Side-chain swaps in a minibinder against a DUF6998 domain-containing protein

The target was a DUF6998 domain-containing protein from Bacteroidota, possibly a single domain of it. Its site comprised a helix and neighbouring loops and strands. All structures and effects described here were computed by structure prediction, and none was measured.

Target sequence: MEDNLKDMEPKELMILNSKIMIELKEKQVIRTKNNPIADYCEWLVSKKFNWNLQKNSNAGFDIIDNENLRVQIKCRTLEKGKGTRQLGVIRNLDGDTFDYLIGILFNEHIEVVEAYLISKPLIIRYSRYSKHQNGHILSLKGELLNDKELKNITNELQ

Starting sequence of the 66-residue binder: MKLSDKDRKAAIAILQRRAAALQRRIKAAINILFEDPGDERAESAMVATDADKKDVLRMIRKLEQQ

Predicted complex (target, then binder):
Amino acid sequence: MEDNLKDMEPKELMILNSKIMIELKEKQVIRTKNNPIADYCEWLVSKKFNWNLQKNSNAGFDIIDNENLRVQIKCRTLEKGKGTRQLGVIRNLDGDTFDYLIGILFNEHIEVVEAYLISKPLIIRYSRYSKHQNGHILSLKGELLNDKELKNITNELQ
Amino acid sequence: MKLSDKDRKAAIAILQRRAAALQRRIKAAINILFEDPGDERAESAMVATDADKKDVLRMIRKLEQQ
């Protein structure tokens, strides 16, 4: 029983980890949300597309694609079909740290619900600046989803 | 056609300078759009310049992999 982890697929391990963290929070052992979903998203994209995942994220991007472009990954979990569709803060949008963004929405079962390839021009057009977070906020909703330049890549990640 | 190591490195340096120049134009356009998101000229310039920069980066990749 204790050695079953080696036989589990990464998605199954993520689900088990989520259940453990919920129980630890209910028992008041932990107070902070340390959630590996961001690392899982980066790994998933790298595996599905066979791209180069960076070992450390201090460079301002997460993955190098097959054209040597720098990709930043942002994801969000929709709890019970609800919650924010707002991605994590995007910093240095006018800098030279990444070339485009992939935004991913998961459900509570660690399944990809929606995923999009989002160019910097689209981020500029549809994001807003947040003084509190010192960066730009992009939500995967509204007119962004109707923009012809937005690429829906949900099926490629499922 | 393969370039000598010296010529390959010289070509990469030229392309890197062009990519840096394109990035400065992108940044200028983005800063205009921060103040006026409806500026269609700045948006068109950003889109076109961003595409040009990506093409330059692809050329650099090809030379680095020779």

On the target, the site took in Asn66 to Arg70, loop residues Leu93 to Asp96 and Asp99, the helix around Pro121, Ile124 and Arg125, and His136. Each round altered the parent, meaning the best design up to that point.

Round 1 swapped binder Met46 to Arg in helix 2. The starting design could not be placed reliably on the target, so the methionine had no assignable partners. With the swap introduced, looser binding was predicted. The variant could not be placed either, leaving no contacts to explain the result, and Met46 stayed.

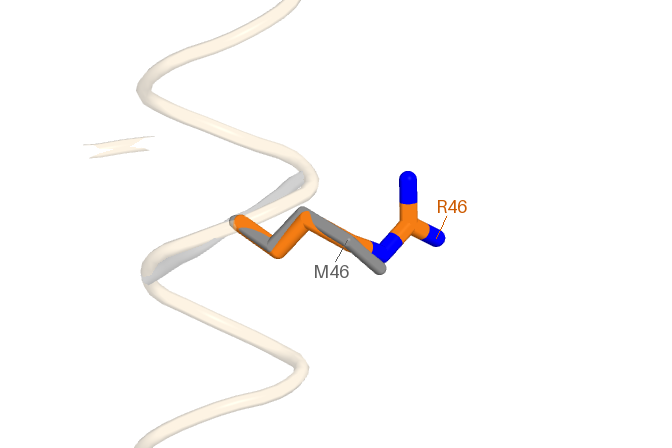
Binder Met46 to Arg, with the old binder laid onto the new pose, the old side chain gray and the new orange; target residues, otherwise blue, are too distant to be drawn. Each close-up shows one of several predicted models, with close polar atoms joined by dashes; some don't hold up in repeat predictions, and the text doesn't count them.

Round 2 swapped binder Lys27 to Tyr in helix 1, again at a position without known partners. Predicted binding suffered. The binder's placement remained uncertain, so no structural reason could be given, and the swap was dropped.

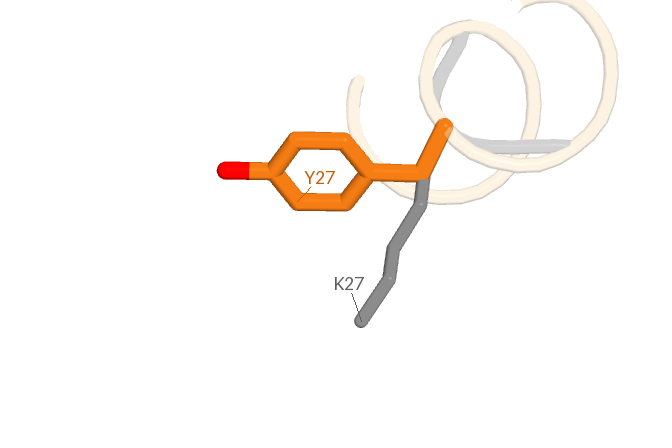
Binder Lys27 to Tyr, with the old binder laid onto the new pose and no target residue near enough to draw.

Round 3 swapped binder Lys54 to Leu in helix 2, where the lysine's contacts were likewise undefined. The variant was expected to bind far more tightly than the parent, and replaced it. The binder now took a definite position, with Leu54 against target Leu69 and Asp99. Pairing two leucines probably supplied a hydrophobic anchor that the charged lysine could not.

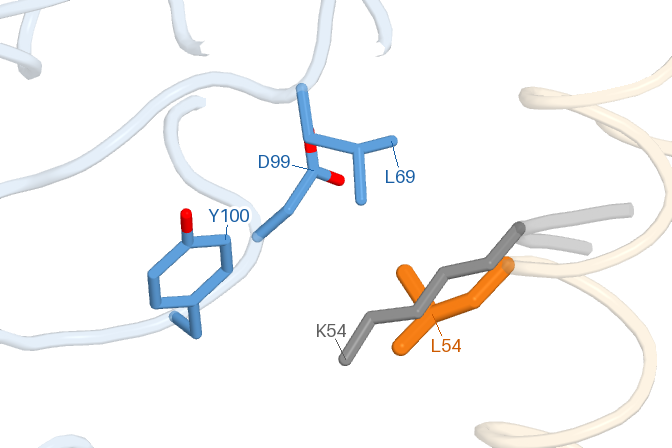
Binder Lys54 to Leu, with target Leu69, Asp99 and Tyr100.

Round 4 swapped binder Leu33 to Lys in helix 1. The leucine had rested on target Ile124. The result was much poorer predicted binding, and Leu33 was retained. No reliable docking remained, plausibly because a charged side chain made a poor cover for the nonpolar isoleucine.

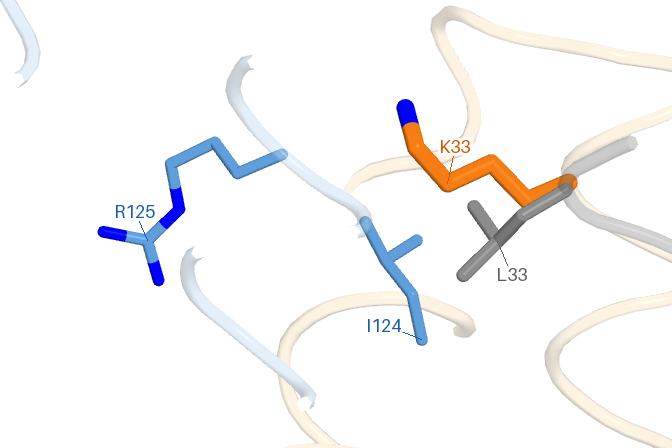
Binder Leu33 to Lys, with target Ile124 and Arg125.

Round 5 swapped binder Arg61 to Gln, late in helix 2, where the arginine lay against target Glu67 and Asn68. Computed affinity fell far below the parent's, and the swap was discarded. The complex lost its defined arrangement, suggesting that glutamine could not replace the arginine's packing on this loop.

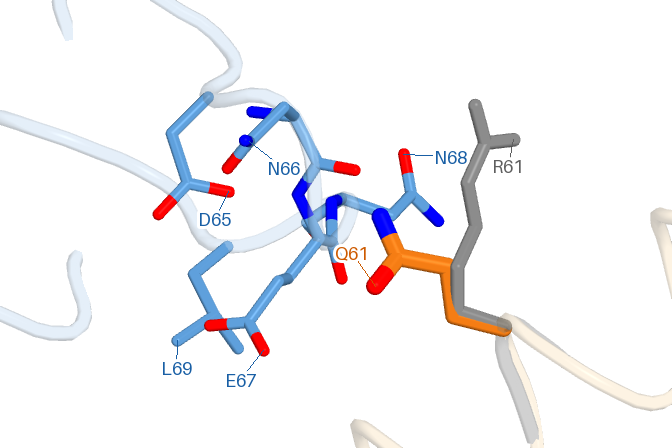
Binder Arg61 to Gln, laid onto the parent's pose, with target Asp65 through Leu69.

Round 6 swapped binder Glu43 to Tyr in helix 2. The glutamate had formed a salt bridge with target Arg125. With tyrosine introduced, tighter binding was predicted, and the variant became the parent. Tyr43 hydrogen-bonded to the backbone of target Pro121 and lay against Pro121 and Arg125. Binder Glu40 took over the salt bridge, while binder Gln23 lost a hydrogen bond to the backbone of target Asp94. The gain may have come from adding a hydrogen-bond donor while keeping Arg125 paired.

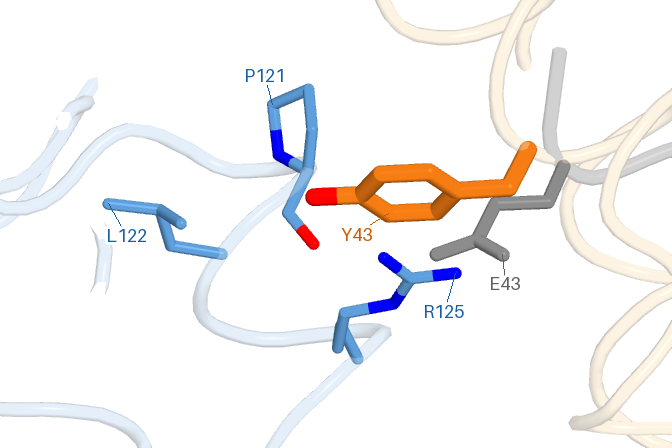
Binder Glu43 to Tyr, with target Pro121, Leu122 and Arg125.

Round 7 swapped binder Arg61 to His, at the position touching target Glu67 and Asn68. Predicted binding improved, and His61 was carried forward. It kept both contacts and added a hydrogen bond to the backbone of target Asn66. The compact ring may have fitted this loop better than flexible arginine or glutamine, so the new bond was not necessarily the cause.

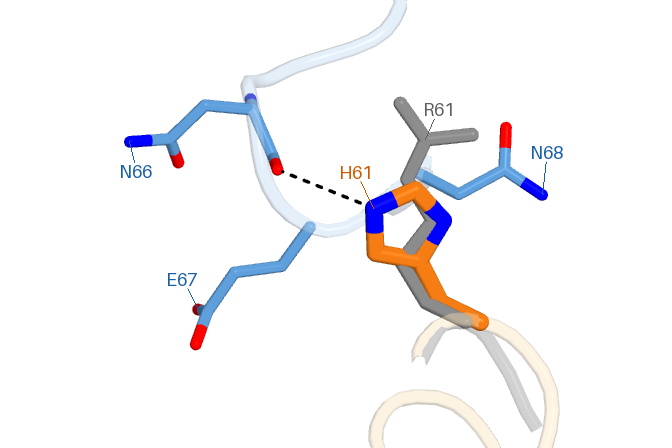
Binder Arg61 to His, with target Asn66, Glu67 and Asn68.

Round 8 swapped binder Asp50 to Ile in helix 2, where the aspartate sat against target Pro121. The variant was expected to bind far less tightly than the parent and was set aside. It had no dependable placement. The proline contact alone did not explain this, although a branched, nonpolar side chain may have fitted the space poorly.

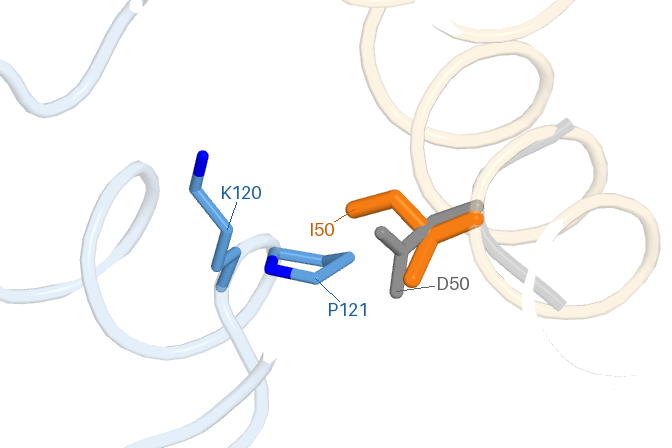
Binder Asp50 to Ile, laid onto the parent's pose, with target Lys120 and Pro121.

Round 9 swapped binder Leu54 to Ile and His61 to Arg. The leucine had touched target Leu69 and Asp99, and the histidine target Asn66, Glu67 and Asn68. The net result was poorer predicted binding, and neither swap was kept. Ile54 retained Leu69 but lost Asp99, whereas Arg61 reproduced the histidine's contacts, including the backbone hydrogen bond. Reduced packing may have contributed, but arginine had already fared worse than histidine, so the cost of isoleucine was unresolved.

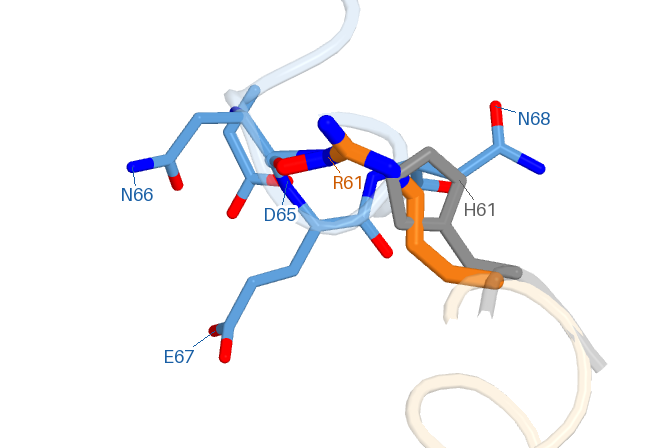
Binder His61 to Arg, with target Asp65 through Asn68.

Round 10 swapped binder Glu40 to Tyr, early in helix 2, where the glutamate paired with target Arg125. Computed affinity decreased sharply relative to the parent, so Glu40 stayed. The tyrosine found no lasting partner and the binder shifted on the target, suggesting that the salt bridge had helped hold it in register.

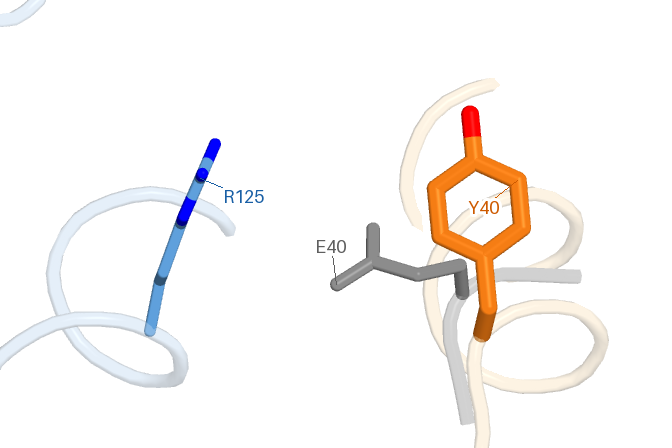
Binder Glu40 to Tyr, with target Arg125.

Round 11 swapped binder Gln23 to His in helix 1. The glutamine had hydrogen-bonded to the backbone of target Gly95 and touched Asp96. With histidine introduced, predicted binding held about steady, and the parent stood. His23 bonded to the backbone of target Asp94 and lay against Gly95 and Asp96, while binder Phe34 lost contact with target His136. One backbone bond apparently substituted for the other.

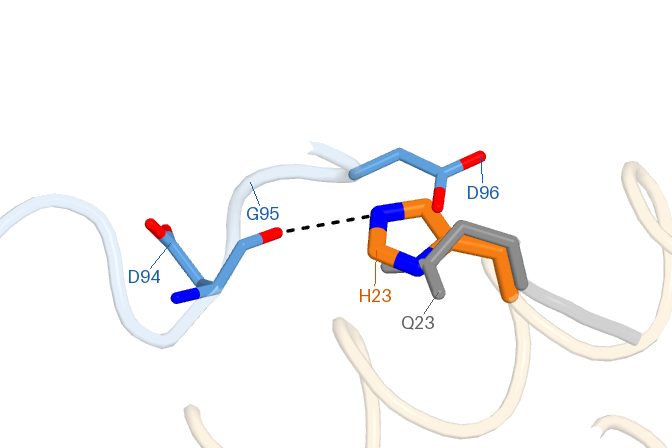
Binder Gln23 to His, with target Asp94, Gly95 and Asp96.

Round 12 swapped binder Lys27 to Arg, where the lysine leaned on target Asp94. Predicted binding was essentially unaffected, and Lys27 remained. Arginine kept the contact and added a salt bridge to Asp94, whose benefit was perhaps offset by the cost of stripping water from the charges.

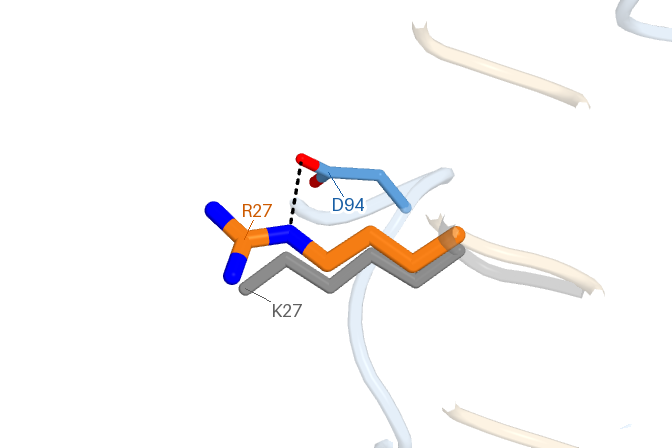
Binder Lys27 to Arg, with target Asp94.

Round 13 swapped binder Ile30 to Lys in helix 1 and Glu40 to Leu in helix 2. The isoleucine had touched target Asp94 and Ile124, and the glutamate had paired with target Arg125. Together they gave much poorer predicted binding, and both were dropped. The binder no longer docked convincingly. A charge beside Ile124, the missing salt bridge, or both could have been responsible.

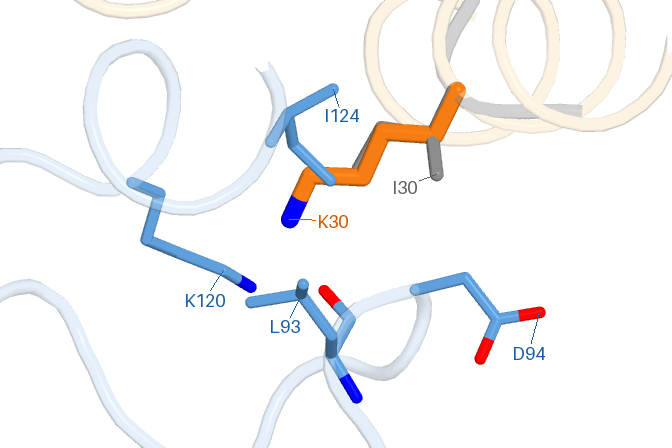
Binder Ile30 to Lys, laid onto the parent's pose, with target Leu93, Asp94, Lys120 and Ile124.

Round 14 swapped binder Arg58 to Tyr in helix 2. The arginine had lain against target Glu67 and formed a salt bridge with it. Modelled affinity dropped far below the parent's, and the swap was rejected. Tyrosine still touched Glu67 but could not pair with its charge, which probably accounted for much of the loss.

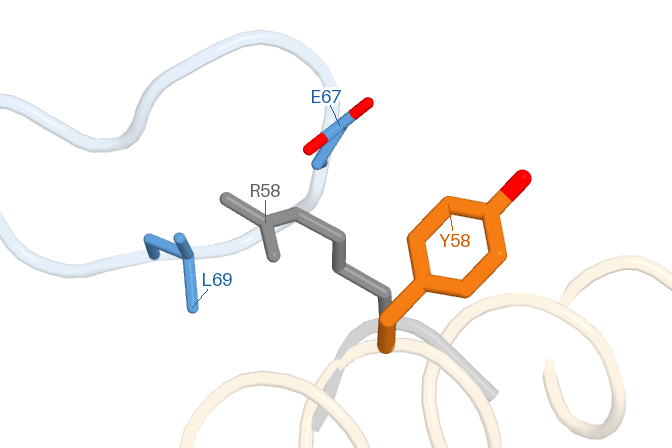
Binder Arg58 to Tyr, with target Glu67 and Leu69.

Round 15 swapped binder Tyr43 to Gln. The tyrosine had bonded to the backbone of target Pro121 and contacted Pro121 and Arg125. With glutamine in place, similar binding was predicted, and Tyr43 stayed. Gln43 preserved the hydrogen bond and the Arg125 contact. Binder Ile30 traded target Ile124 for Leu93, binder Phe34 traded target His136 for Tyr129, and binder Met46 reached target Lys120. A neutral donor thus seemed to matter more than an aromatic ring.

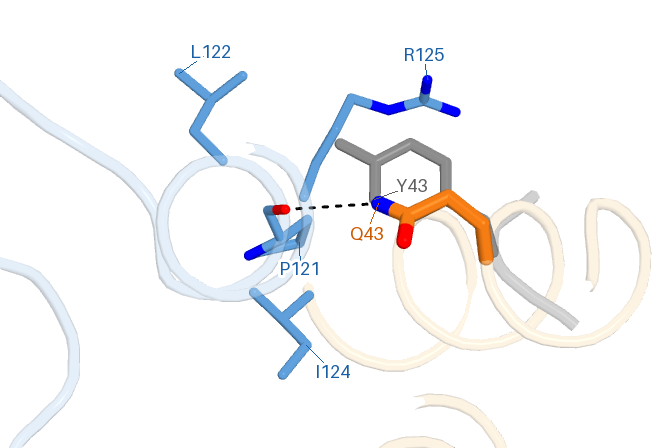
Binder Tyr43 to Gln, with target Pro121, Leu122, Ile124 and Arg125.

Round 16 swapped binder Arg58 to Gln, at the position salt-bridged to target Glu67. Predicted binding suffered, and Arg58 was kept. Glutamine touched Glu67 and hydrogen-bonded to it. That neutral bond probably replaced the charge pair only in part, consistent with a milder loss than tyrosine had caused.

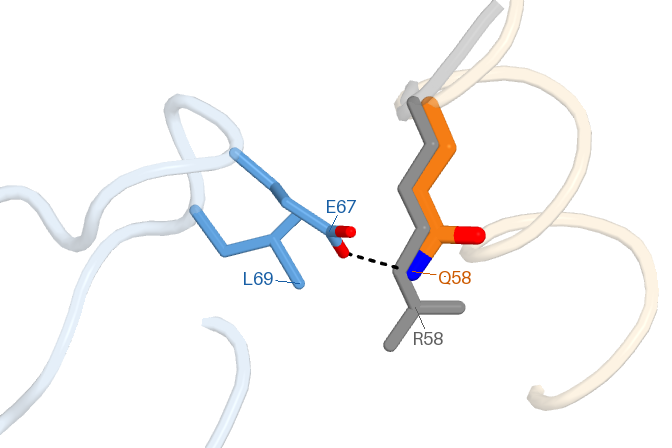
Binder Arg58 to Gln, with target Glu67 and Leu69.

Round 17 swapped binder Gln23 to Asn and Asp50 to Val. The glutamine had engaged target Gly95 and Asp96, and the aspartate target Pro121. The variant was expected to bind far less tightly than the parent and was not kept. Its position on the target became uncertain. Valine resembled the isoleucine tried earlier at position 50, making it a plausible cause, but the shorter reach of Asn23 could not be excluded.

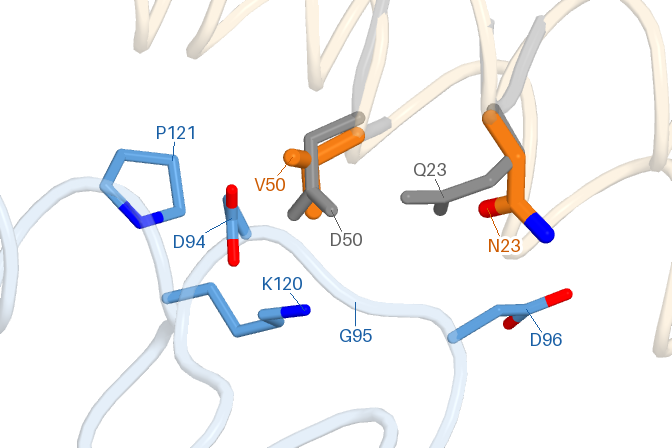
Binder Gln23 to Asn and Asp50 to Val, laid onto the parent's pose, with target Asp94 through Asp96, Lys120 and Pro121.

Round 18 swapped binder Ile30 to Val and Met46 to Leu. The isoleucine had contacted target Asp94 and Ile124, and the methionine target Pro121 and Ile124. The outcome was improved predicted binding, and both swaps entered the parent. Each new residue kept the same partners, so the contacts did not explain the gain. A snugger fit around Ile124 was possible, but neither swap could be credited separately.

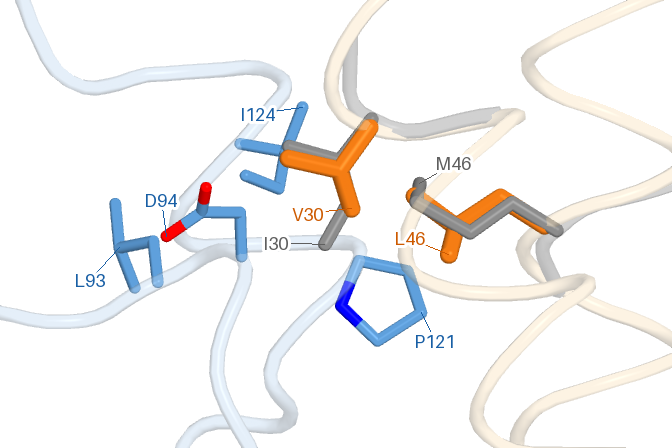
Binder Ile30 to Val and Met46 to Leu, with target Leu93, Asp94, Pro121 and Ile124.

Round 19 swapped binder Tyr43 to Glu, where the tyrosine engaged target Pro121 and Arg125. Computed affinity decreased relative to the parent, which was retained. Glu43 paired with Arg125 at the expense of binder Glu40, and binder Gln23 regained its bond to the backbone of target Asp94. Glutamate's inability to donate a hydrogen bond to Pro121, and competition for one arginine, were likely reasons.

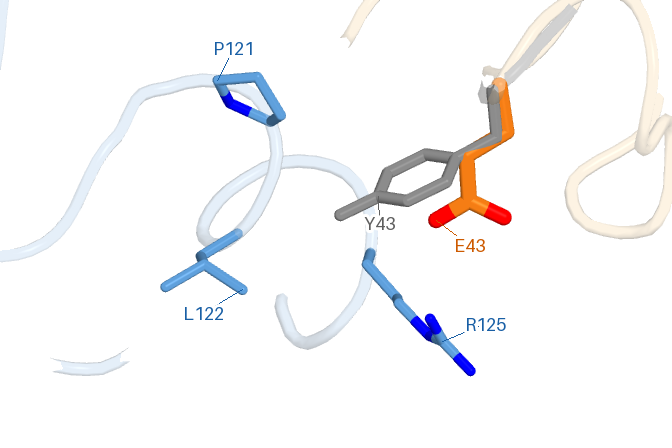
Binder Tyr43 to Glu, with target Pro121, Leu122 and Arg125.

The best design overall came from round 18 and carried Ile30 to Val, Glu43 to Tyr, Met46 to Leu, Lys54 to Leu and Arg61 to His. It had a confidently modelled interface and was predicted to bind far better than the start.

Final sequence: MKLSDKDRKAAIAILQRRAAALQRRIKAAVNILFEDPGDERAYSALVATDADKLDVLRMIHKLEQQ

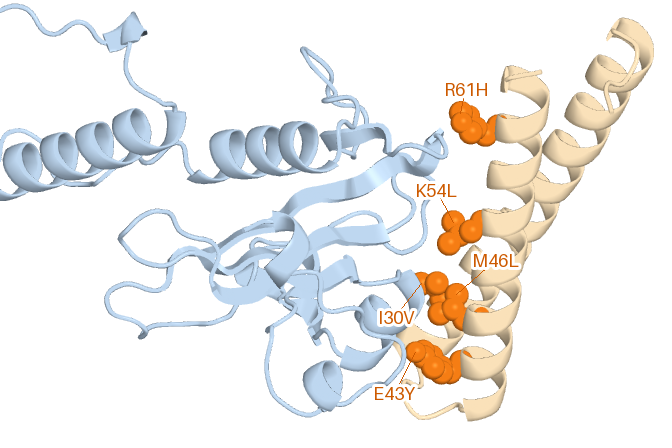
The final complex, with the target pale blue, the binder pale orange and side chains differing from the start as orange spheres.

Overall, the predictions favored nonpolar side chains over two patches of the target. Binder Leu54, which brought the largest gain, covered target Leu69 together with binder Leu57. Binder Val30, Leu33, Phe34, Leu46 and Val47 covered the patch formed by target Pro121 and Ile124. Around these, the predictions favored binder Glu40 opposite target Arg125, binder Arg58 opposite target Glu67, a neutral donor (Tyr or Gln) at position 43, Asp at 50 and His at 61. Facing the target's Asp94 loop, the binder tolerated Gln or His at 23 and Lys or Arg at 27, while the salt bridge from binder Lys53 to target Asp96 went untested. The predictions argued against lysine on either nonpolar patch, branched nonpolar residues at 50, Glu at 43, Gln at 61, and neutral replacements at 40 or 58.